# Fitting a nanobody to a Methylovorus secreted protein

How does a binder grip a surface that mixes oily and polar chemistry? This site, on a secreted protein from Methylovorus, sets isoleucine, valine and threonine on strands beside loops bearing prolines, glutamines and glutamates. A partner must cover nonpolar surface without stranding polar groups that would otherwise bond to water.

Target sequence: MKHSWLSAALIAAFLAPLHSQADNSSTAAVQLIEVEDADCAINDGKLITLTNTQPQSGKVVWVDRWYLDKQTADHTKHVLDVEHPSASLGCSITRAGNQHWTIYSVTDLPG

Starting nanobody: EVQLVESGGGVVQPGGSLRLSCVASRIPVRKTIMAWYRQTPGNQRDWLATIKTTGNIFYADSVKGRFTVSRDNAKNTVYLQMNSLRPEDTALYYCRDIITNYWGQGTLVTVSS

A model of the two together, with the target as the first chain:
Amino acid sequence: MKHSWLSAALIAAFLAPLHSQADNSSTAAVQLIEVEDADCAINDGKLITLTNTQPQSGKVVWVDRWYLDKQTADHTKHVLDVEHPSASLGCSITRAGNQHWTIYSVTDLPG
Amino acid sequence: EVQLVESGGGVVQPGGSLRLSCVASRIPVRKTIMAWYRQTPGNQRDWLATIKTTGNIFYADSVKGRFTVSRDNAKNTVYLQMNSLRPEDTALYYCRDIITNYWGQGTLVTVSS
């Protein structure tokens, strides 16, 4: 009797992950926006604002400030709602050098 | 500083249409984020729509399909076209530059038979 190896076929099923892209864009509603500002323009900079583009859905936003691409200790909270949809953070370029902000978190304002 | 002037409000019958205008000065409307709000007596101002610098437009559910925002960069003006108006649309309508938080003065819309 001859036995063949025909029953030992390993099928490596490559399962591509199914990605559901149902992300609600609470974070996408909040943007860092450059605006022209006479004081910031002294050093060829722009004013950096933090804006809630859908202010009826209020947001609590935490940001971090970076100076010369190094994170500083500045970790600030901003409440952005119908009455105050944006906050001014500071100039992108100061006499001392370049700075920028990153969004640490965005959460919905209760109520 | 930014100055915004609304116009085009008035009295209209239910089912009618109005076009509101918001003329901006000291900032090009294409370089900011403009929004429309409305307010009834005793209430906070309600957000209606936003037009981003990209031209992308977002609407509150209460007005989607009836209200349309457009922008004319040459006239430095944002419009609110209001169709199929209802008595509950009666309000003072404001435009706002939401980057700088400045408001216009408002224009009154009254929808009544």
């Amino acid at each position: 009797m001859k036995h063949s190896w025909l029953s030992a076929a390993l099928i490596a099923a490559f399962l591509a992950p199914l990605h559901s892209q149902a992300d609600n864009s609470s974070t996408a509603a909040v943007q860092l926006i450059e605006v022209e500002d006479a004081d910031c323009a002294i050093n060829d900079g722009k004013l950096i604002t933090l804006t809630n583009t859908q202010p009826q859905s209020g947001k609590v936003v935490w940001v971090d400030r970076w100076y010369l691409d190094k994170q500083t200790a500045d970790h600030t909270k901003h409440v952005l709602d119908v009455e105050h949809p944006s906050a001014s953070l500071g100039c992108s370029i100061t006499r001392a050098g370049n700075q920028h902000w990153t969004i640490y978190s965005v959460t919905d304002l209760p109520g | 500083e930014v100055q915004l002037v609304e116009s085009g409000g008035g009295v209209v019958q239910p089912g009618g249409s109005l076009r509101l205008s918001c003329v901006a000065s000291r900032i090009p409307v294409r370089k900011t984020i403009m929004a429309w709000y409305r307010q009834t007596p005793g209430n906070q101002r309600d957000w209606l729509a936003t037009i981003k610098t990209t031209g992308n437009i977002f609407y509150a559910d209460s007005v989607k399909g009836r209200f349309t925002v457009s922008r004319d960069n040459a006239k430095n003006t944002v419009y609110l076209q209001m169709n199929s108006l209802r008595p509950e649309d009666t309000a003072l309508y404001y435009c706002r530059d939401i980057i700088t938080n400045y408001w216009g003065q408002g224009t009154l819309v009254t929808v009544s038979s």

Every structure here, and every gain, loss or tie, is a computational estimate rather than a measurement. Numbering is sequential along each chain, not by an antibody scheme. Residues are the binder's unless called the target's. Each variant is compared with the baseline, the best design so far.

## CDR2 and CDR3 at the target's loops

What is the expected effect of T50W/F58I/T100Y/N101D on binding?

Result: A large predicted loss. In the baseline's CDR2, T50 hydrogen-bonds to the target's T53 backbone and F58 grazes the target's Q54. In CDR3, N101 rests on the target's P85, while T100 has no steady partner. The variant cannot be placed reliably, so crowding by tryptophan is only a guess.

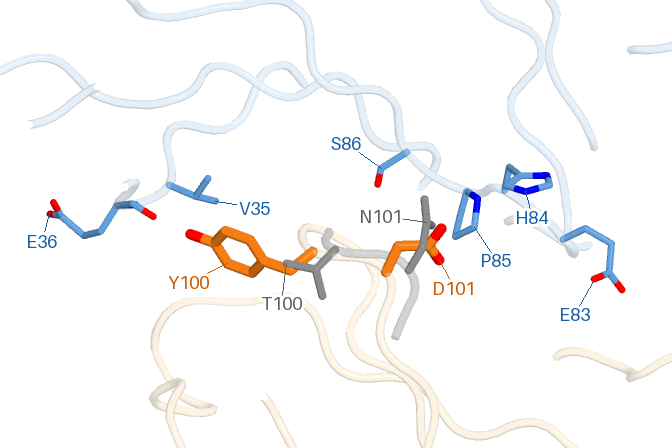
N101D and T100Y on the earlier pose near the target's E83, H84 and P85, with old side chains gray, new ones orange and target residues blue. Only one of the repeated predictions is pictured each time, with dashes for its possible hydrogen bonds; the description keeps to bonds found in a majority of the models.

Would R96K/I98V, in CDR3, make predicted binding worse or better?

Result: Much worse. Both original residues lie against the target's P85, and R96 also bonds to the target's V82 backbone. No dependable pose emerges, but shorter side chains may fail to reach these partners.

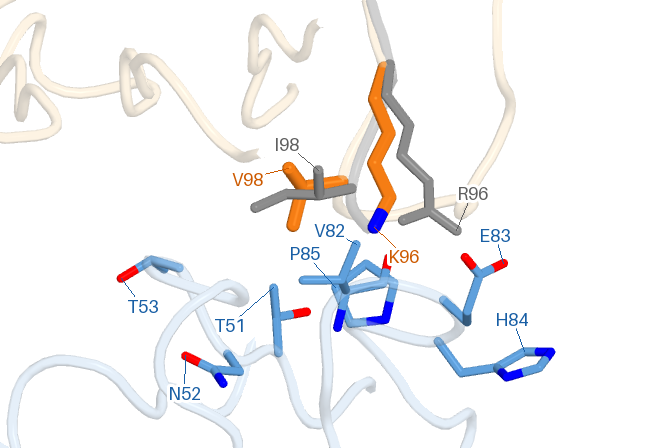
I98V and R96K on the earlier pose, near the target's V82 and P85.

Does predicted binding go down after I33M/I98N/T100I/N101D?

Result: Yes, sharply. Baseline I33, in CDR1, meets the target's I33, while I98 and N101 meet the target's P85. Polar asparagine and aspartate may suit that proline poorly, though the variant's placement is too uncertain to tell.

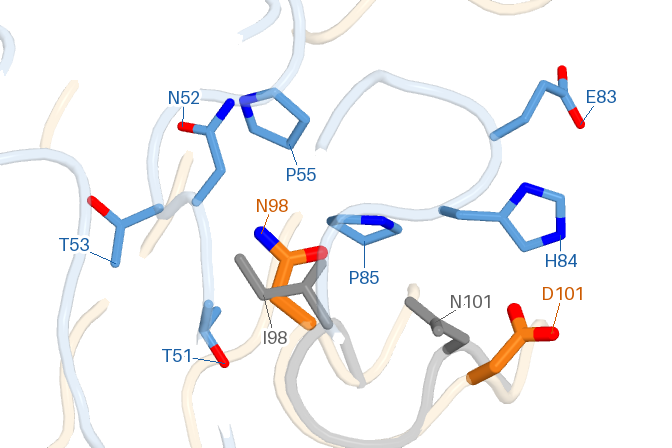
I98N and N101D on the earlier pose, near the target's E83 and P85.

Is K52S/R96S predicted to bind less or more avidly than the baseline?

Result: Less avidly. Serine probably cannot span the distance from position 52 to the target's T53, or from 96 to the target's V82 and P85, as the long originals do. The new pose is unresolved.

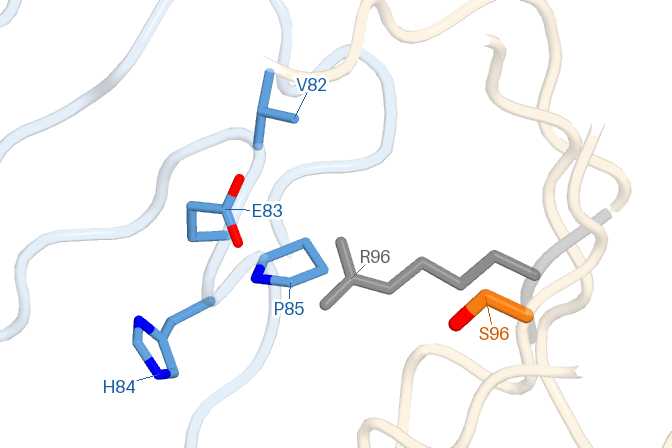
R96S near the target's V82, E83 and P85.

## CDR1 and its neighbours across the strands

Is the predicted binding of K31L/K52T/T53P/I98L stronger or weaker?

Result: Much stronger, and this becomes the baseline. In CDR1, L31 reaches the target's E36, where lysine had no steady contact. T52 only brushes the target's T53, which T50 and F58 now lie against, and previously unengaged position 53 skims the target's I33. L98 keeps the target's P85, although N101 leaves it and I99 leaves the target's I33. A shorter residue 52 may let CDR2 settle closer, but no change is isolated.

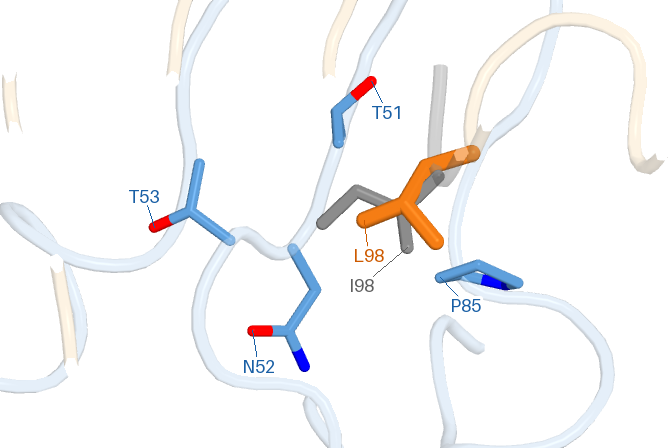
I98L near the target's T51, T53 and P85.

What effect is I33M/L98Y/I99F expected to have?

Result: Diminished binding. M33 keeps the target's I33 and T51, and Y98 keeps the target's P85. In CDR3, F99 retains isoleucine's contact with the target's V35 but loses the one with the target's T49. The extra bulk brings no new partners.

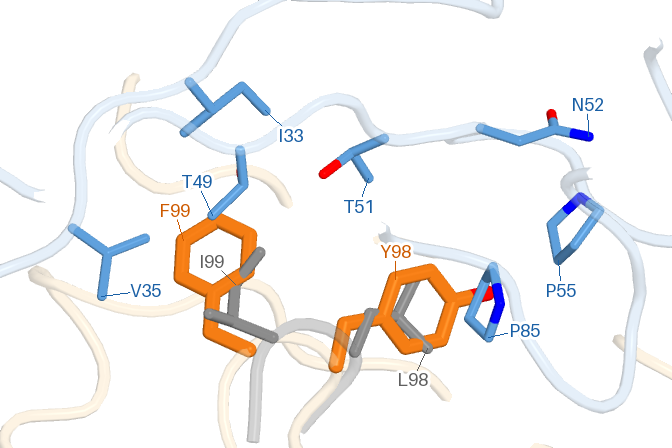
L98Y and I99F near the target's V35, T49 and P85.

Would I33V/N56D make the modelled binder worse or better?

Result: Far better, so both changes carry forward. Valine covers the target's I33 and T51 as isoleucine did, with one carbon fewer. In CDR2, D56 lightly meets the target's Q31, where asparagine had no steady partner. These small differences do not explain so large a gain.

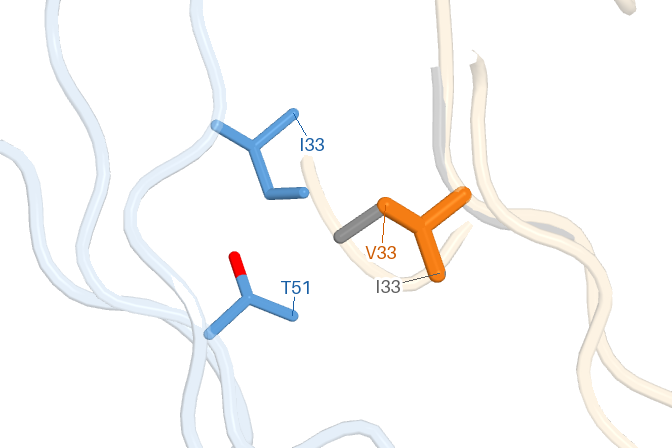
I33V near the target's I33 and T51, with the old binder laid onto the new pose.

Does predicted binding fall with R30S/L31N/T54A?

Result: No, it rises, giving a new baseline. L31 only grazed the target's E34, V35 and E36, whereas N31 sits against the latter two and hydrogen-bonds to the target's E36 backbone. That bond plausibly helps, although I99 loses the target's V35. Positions 30 and 54 make no steady contact before or after.

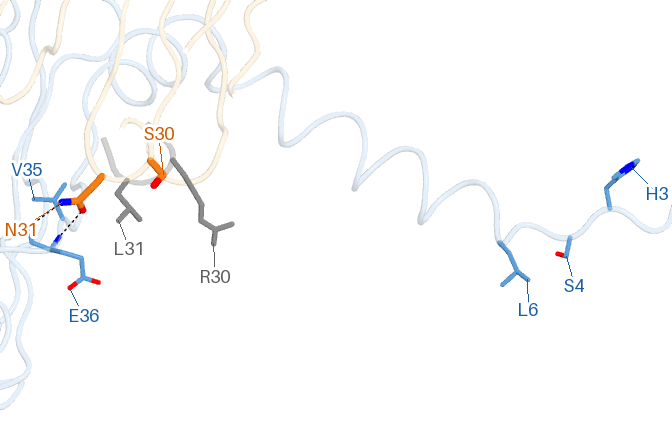
L31N and R30S, with the target's V35 and E36.

Should N31L/A54E/F58H/I99L bind less or more avidly in the model?

Result: Far less avidly. L31 gives up the backbone bond and only brushes the target's E36, while E54 finds no partner. H58 trades contact with the target's T53 for a hydrogen bond to the target's Q54. L99 adds the target's V35 and T51 to T49, but L98 loses the target's P55. The new contacts apparently cannot offset the losses.

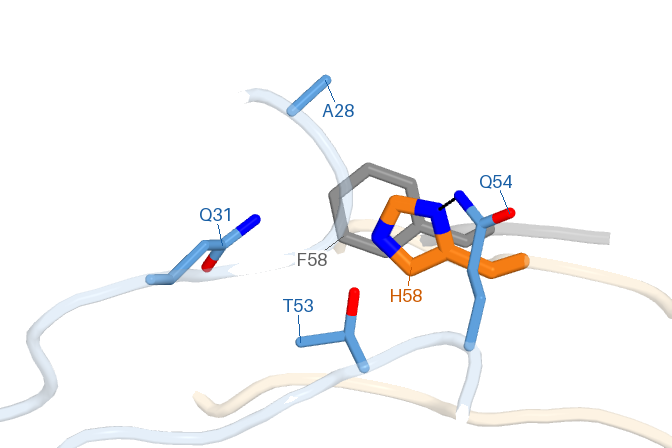
F58H near the target's Q31, T53 and Q54.

## CDR2 along the target's T53 loop

Is T50S/T52S/F58G/L98Q predicted to be stronger or weaker?

Result: Much weaker. S50 still bonds to the target's T53 backbone but no longer nestles against that residue. S52 loses the target's I33, G58 keeps only a faint touch on the target's Q54, and Q98 holds the target's P85 but not P55. V33 and N101 also lose their partners. Stripping nonpolar surface probably loosens the whole fit.

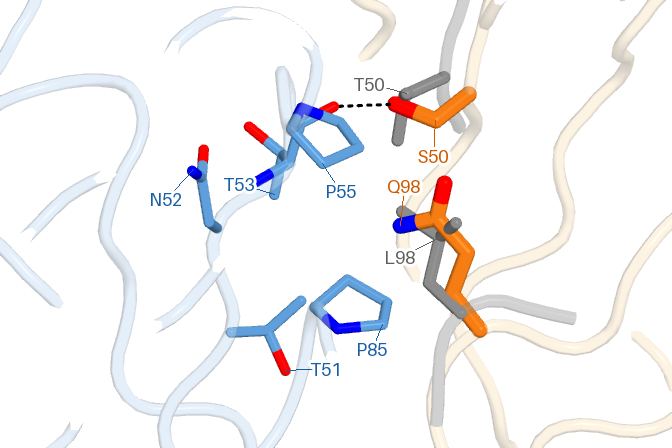
L98Q and T50S near the target's T53, P55 and P85.

How is T50Y/T52S/P53I expected to affect binding?

Result: It should diminish greatly. The pose shifts, with Y50 meeting the target's P55 instead of bonding to the target's T53. Positions 33, 52 and 53 all leave the target's I33, and R96 loses a bond to the target's E83 backbone. Tyrosine may be too large for threonine's place.

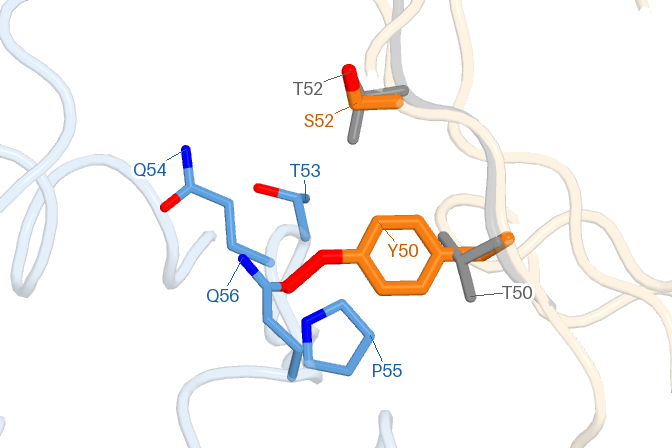
T50Y and T52S near the target's T53 and P55, with the old binder laid onto the new pose.

Would T50V/I99F leave predicted binding worse or better?

Result: Far worse. Valine mimics threonine's shape and stays against the target's T53, but has no hydroxyl for the backbone bond. F99 spreads from the target's T49 onto I33, V35, T51 and S86, while the binder's V33 loses the target's I33 and T51. The ring may displace a useful neighbour.

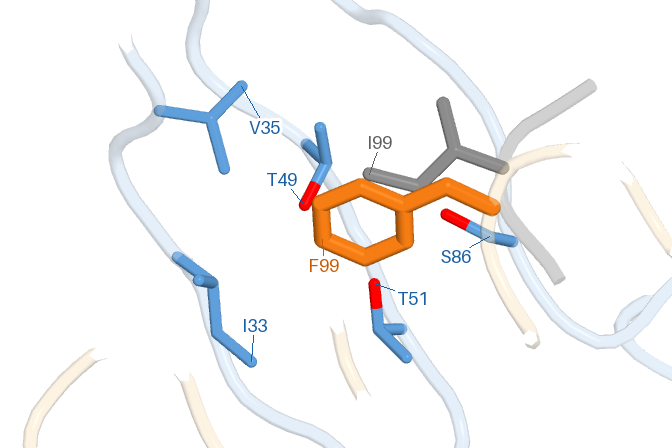
I99F near the target's I33, V35, T49, T51 and S86.

## The acidic loops and the strands between them

Does predicted binding decline with P28I/N31K/I57L/N101G?

Result: Yes, it declines. Despite its positive charge, K31 loses the target's E36 and only skims V35. G101 loses asparagine's bond to the target's E83 backbone, and L98 leaves the target's P55. Positions 28 and 57 remain unengaged. Framework Y37 gains a bond to the target's V82 backbone and I99 regains the target's V35, apparently without compensating.

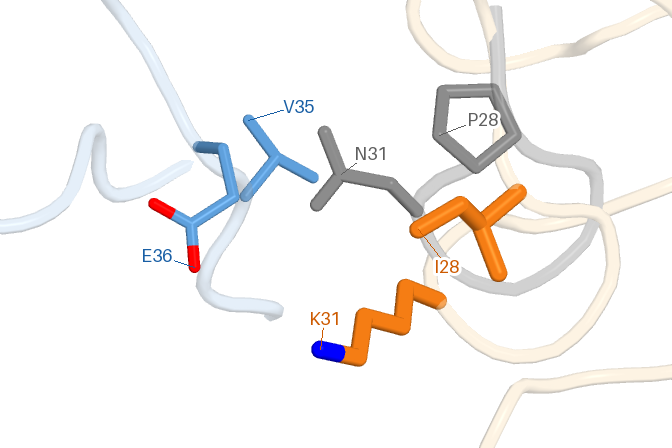
N31K and P28I, with the target's V35 and E36.

Is T50F/P53D/R96W/I99F expected to bind less or more avidly?

Result: Much less avidly. It replaces T50 and R96, which bond to the target's backbone, along with P53 and I99, which touch the target's I33 and T49 respectively. Added rings and a charge beside isoleucine could all hurt, but there is no trustworthy pose to check.

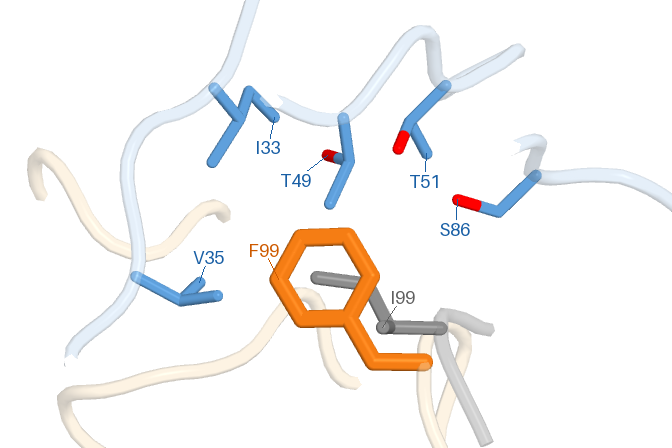
I99F on the earlier pose, near the target's V35, T49 and T51.

Is modelled binding stronger or weaker with N31E/F58H/I99L/T100P?

Result: Far weaker. E31 bonds backbone to backbone with the target's E36, but brings like charges together. H58 keeps phenylalanine's partners, L99 extends toward the target's S86 to S88, and P100 stays unengaged. Y37 gains the target's V82, while V33, L98 and N101 lose the target's T51, P55 and E83 respectively. Repulsion, or proline constraining CDR3, could be responsible.

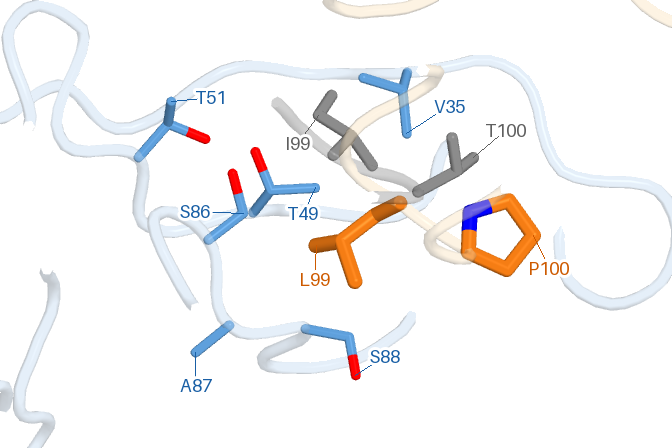
I99L and T100P near the target's T49, S86, A87 and S88.

What is the expected effect of F58H/I99L alone?

Result: Essentially none, so the baseline stays. H58 leaves the target's T53, touches T27 and hydrogen-bonds to the target's Q31 and Q54. L99 adds the target's V35 and T51. More contacts need not mean better predicted binding. Because this pair is tolerated, the earlier losses involving it probably stem from the accompanying N31L/A54E and N31E/T100P.

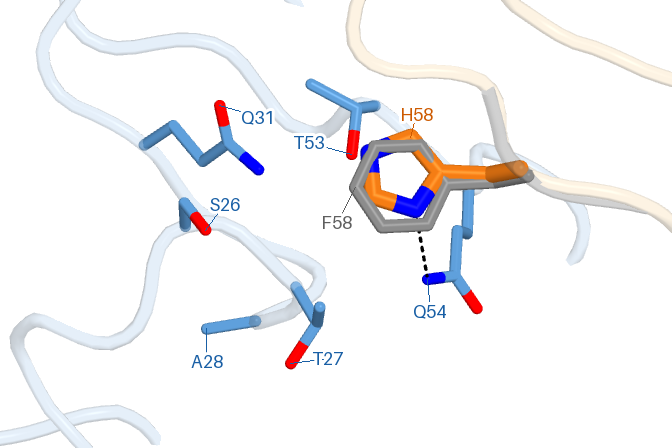
F58H near the target's T27, Q31, T53 and Q54.

## What this target wants

The best design carries R30S/K31N/I33V/K52T/T53P/T54A/N56D/I98L. It has a confidently modelled interface and is predicted to bind far better than the start.

Final nanobody: EVQLVESGGGVVQPGGSLRLSCVASRIPVSNTVMAWYRQTPGNQRDWLATITPAGDIFYADSVKGRFTVSRDNAKNTVYLQMNSLRPEDTALYYCRDLITNYWGQGTLVTVSS

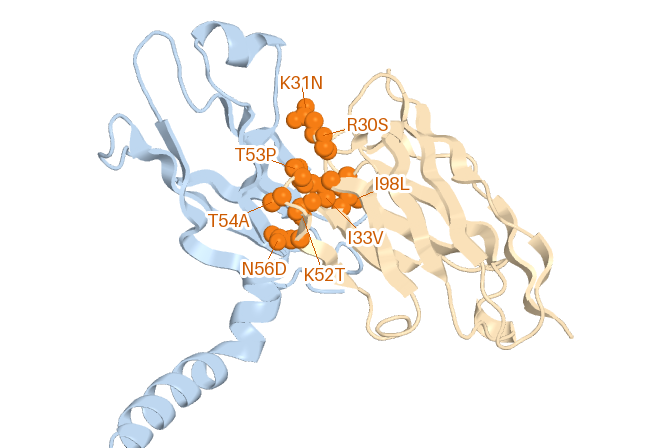
The final complex, with the target pale blue, the binder pale orange and side chains that differ from the start as orange spheres.

The predictions favor polar side chains that reach the target's backbone: N31 to E36, T50 to T53, R96 to V82 and E83, and N101 to E83. They also favor compact V33, T52 and P53 over the target's I33, and aliphatic L98 against the target's P55 and P85. Framework W47 and CDR2's F58 line the target's loop around Q54, while I99 covers the target's T49. Histidine at 58 and leucine at 99 are tolerated together.

The predictions disfavor charge at 31, aspartate at 101, polar residues at 98, phenylalanine at 99, and every replacement tried at 50 or 96. Since changes always came in groups, these preferences are inferences rather than effects of single residues.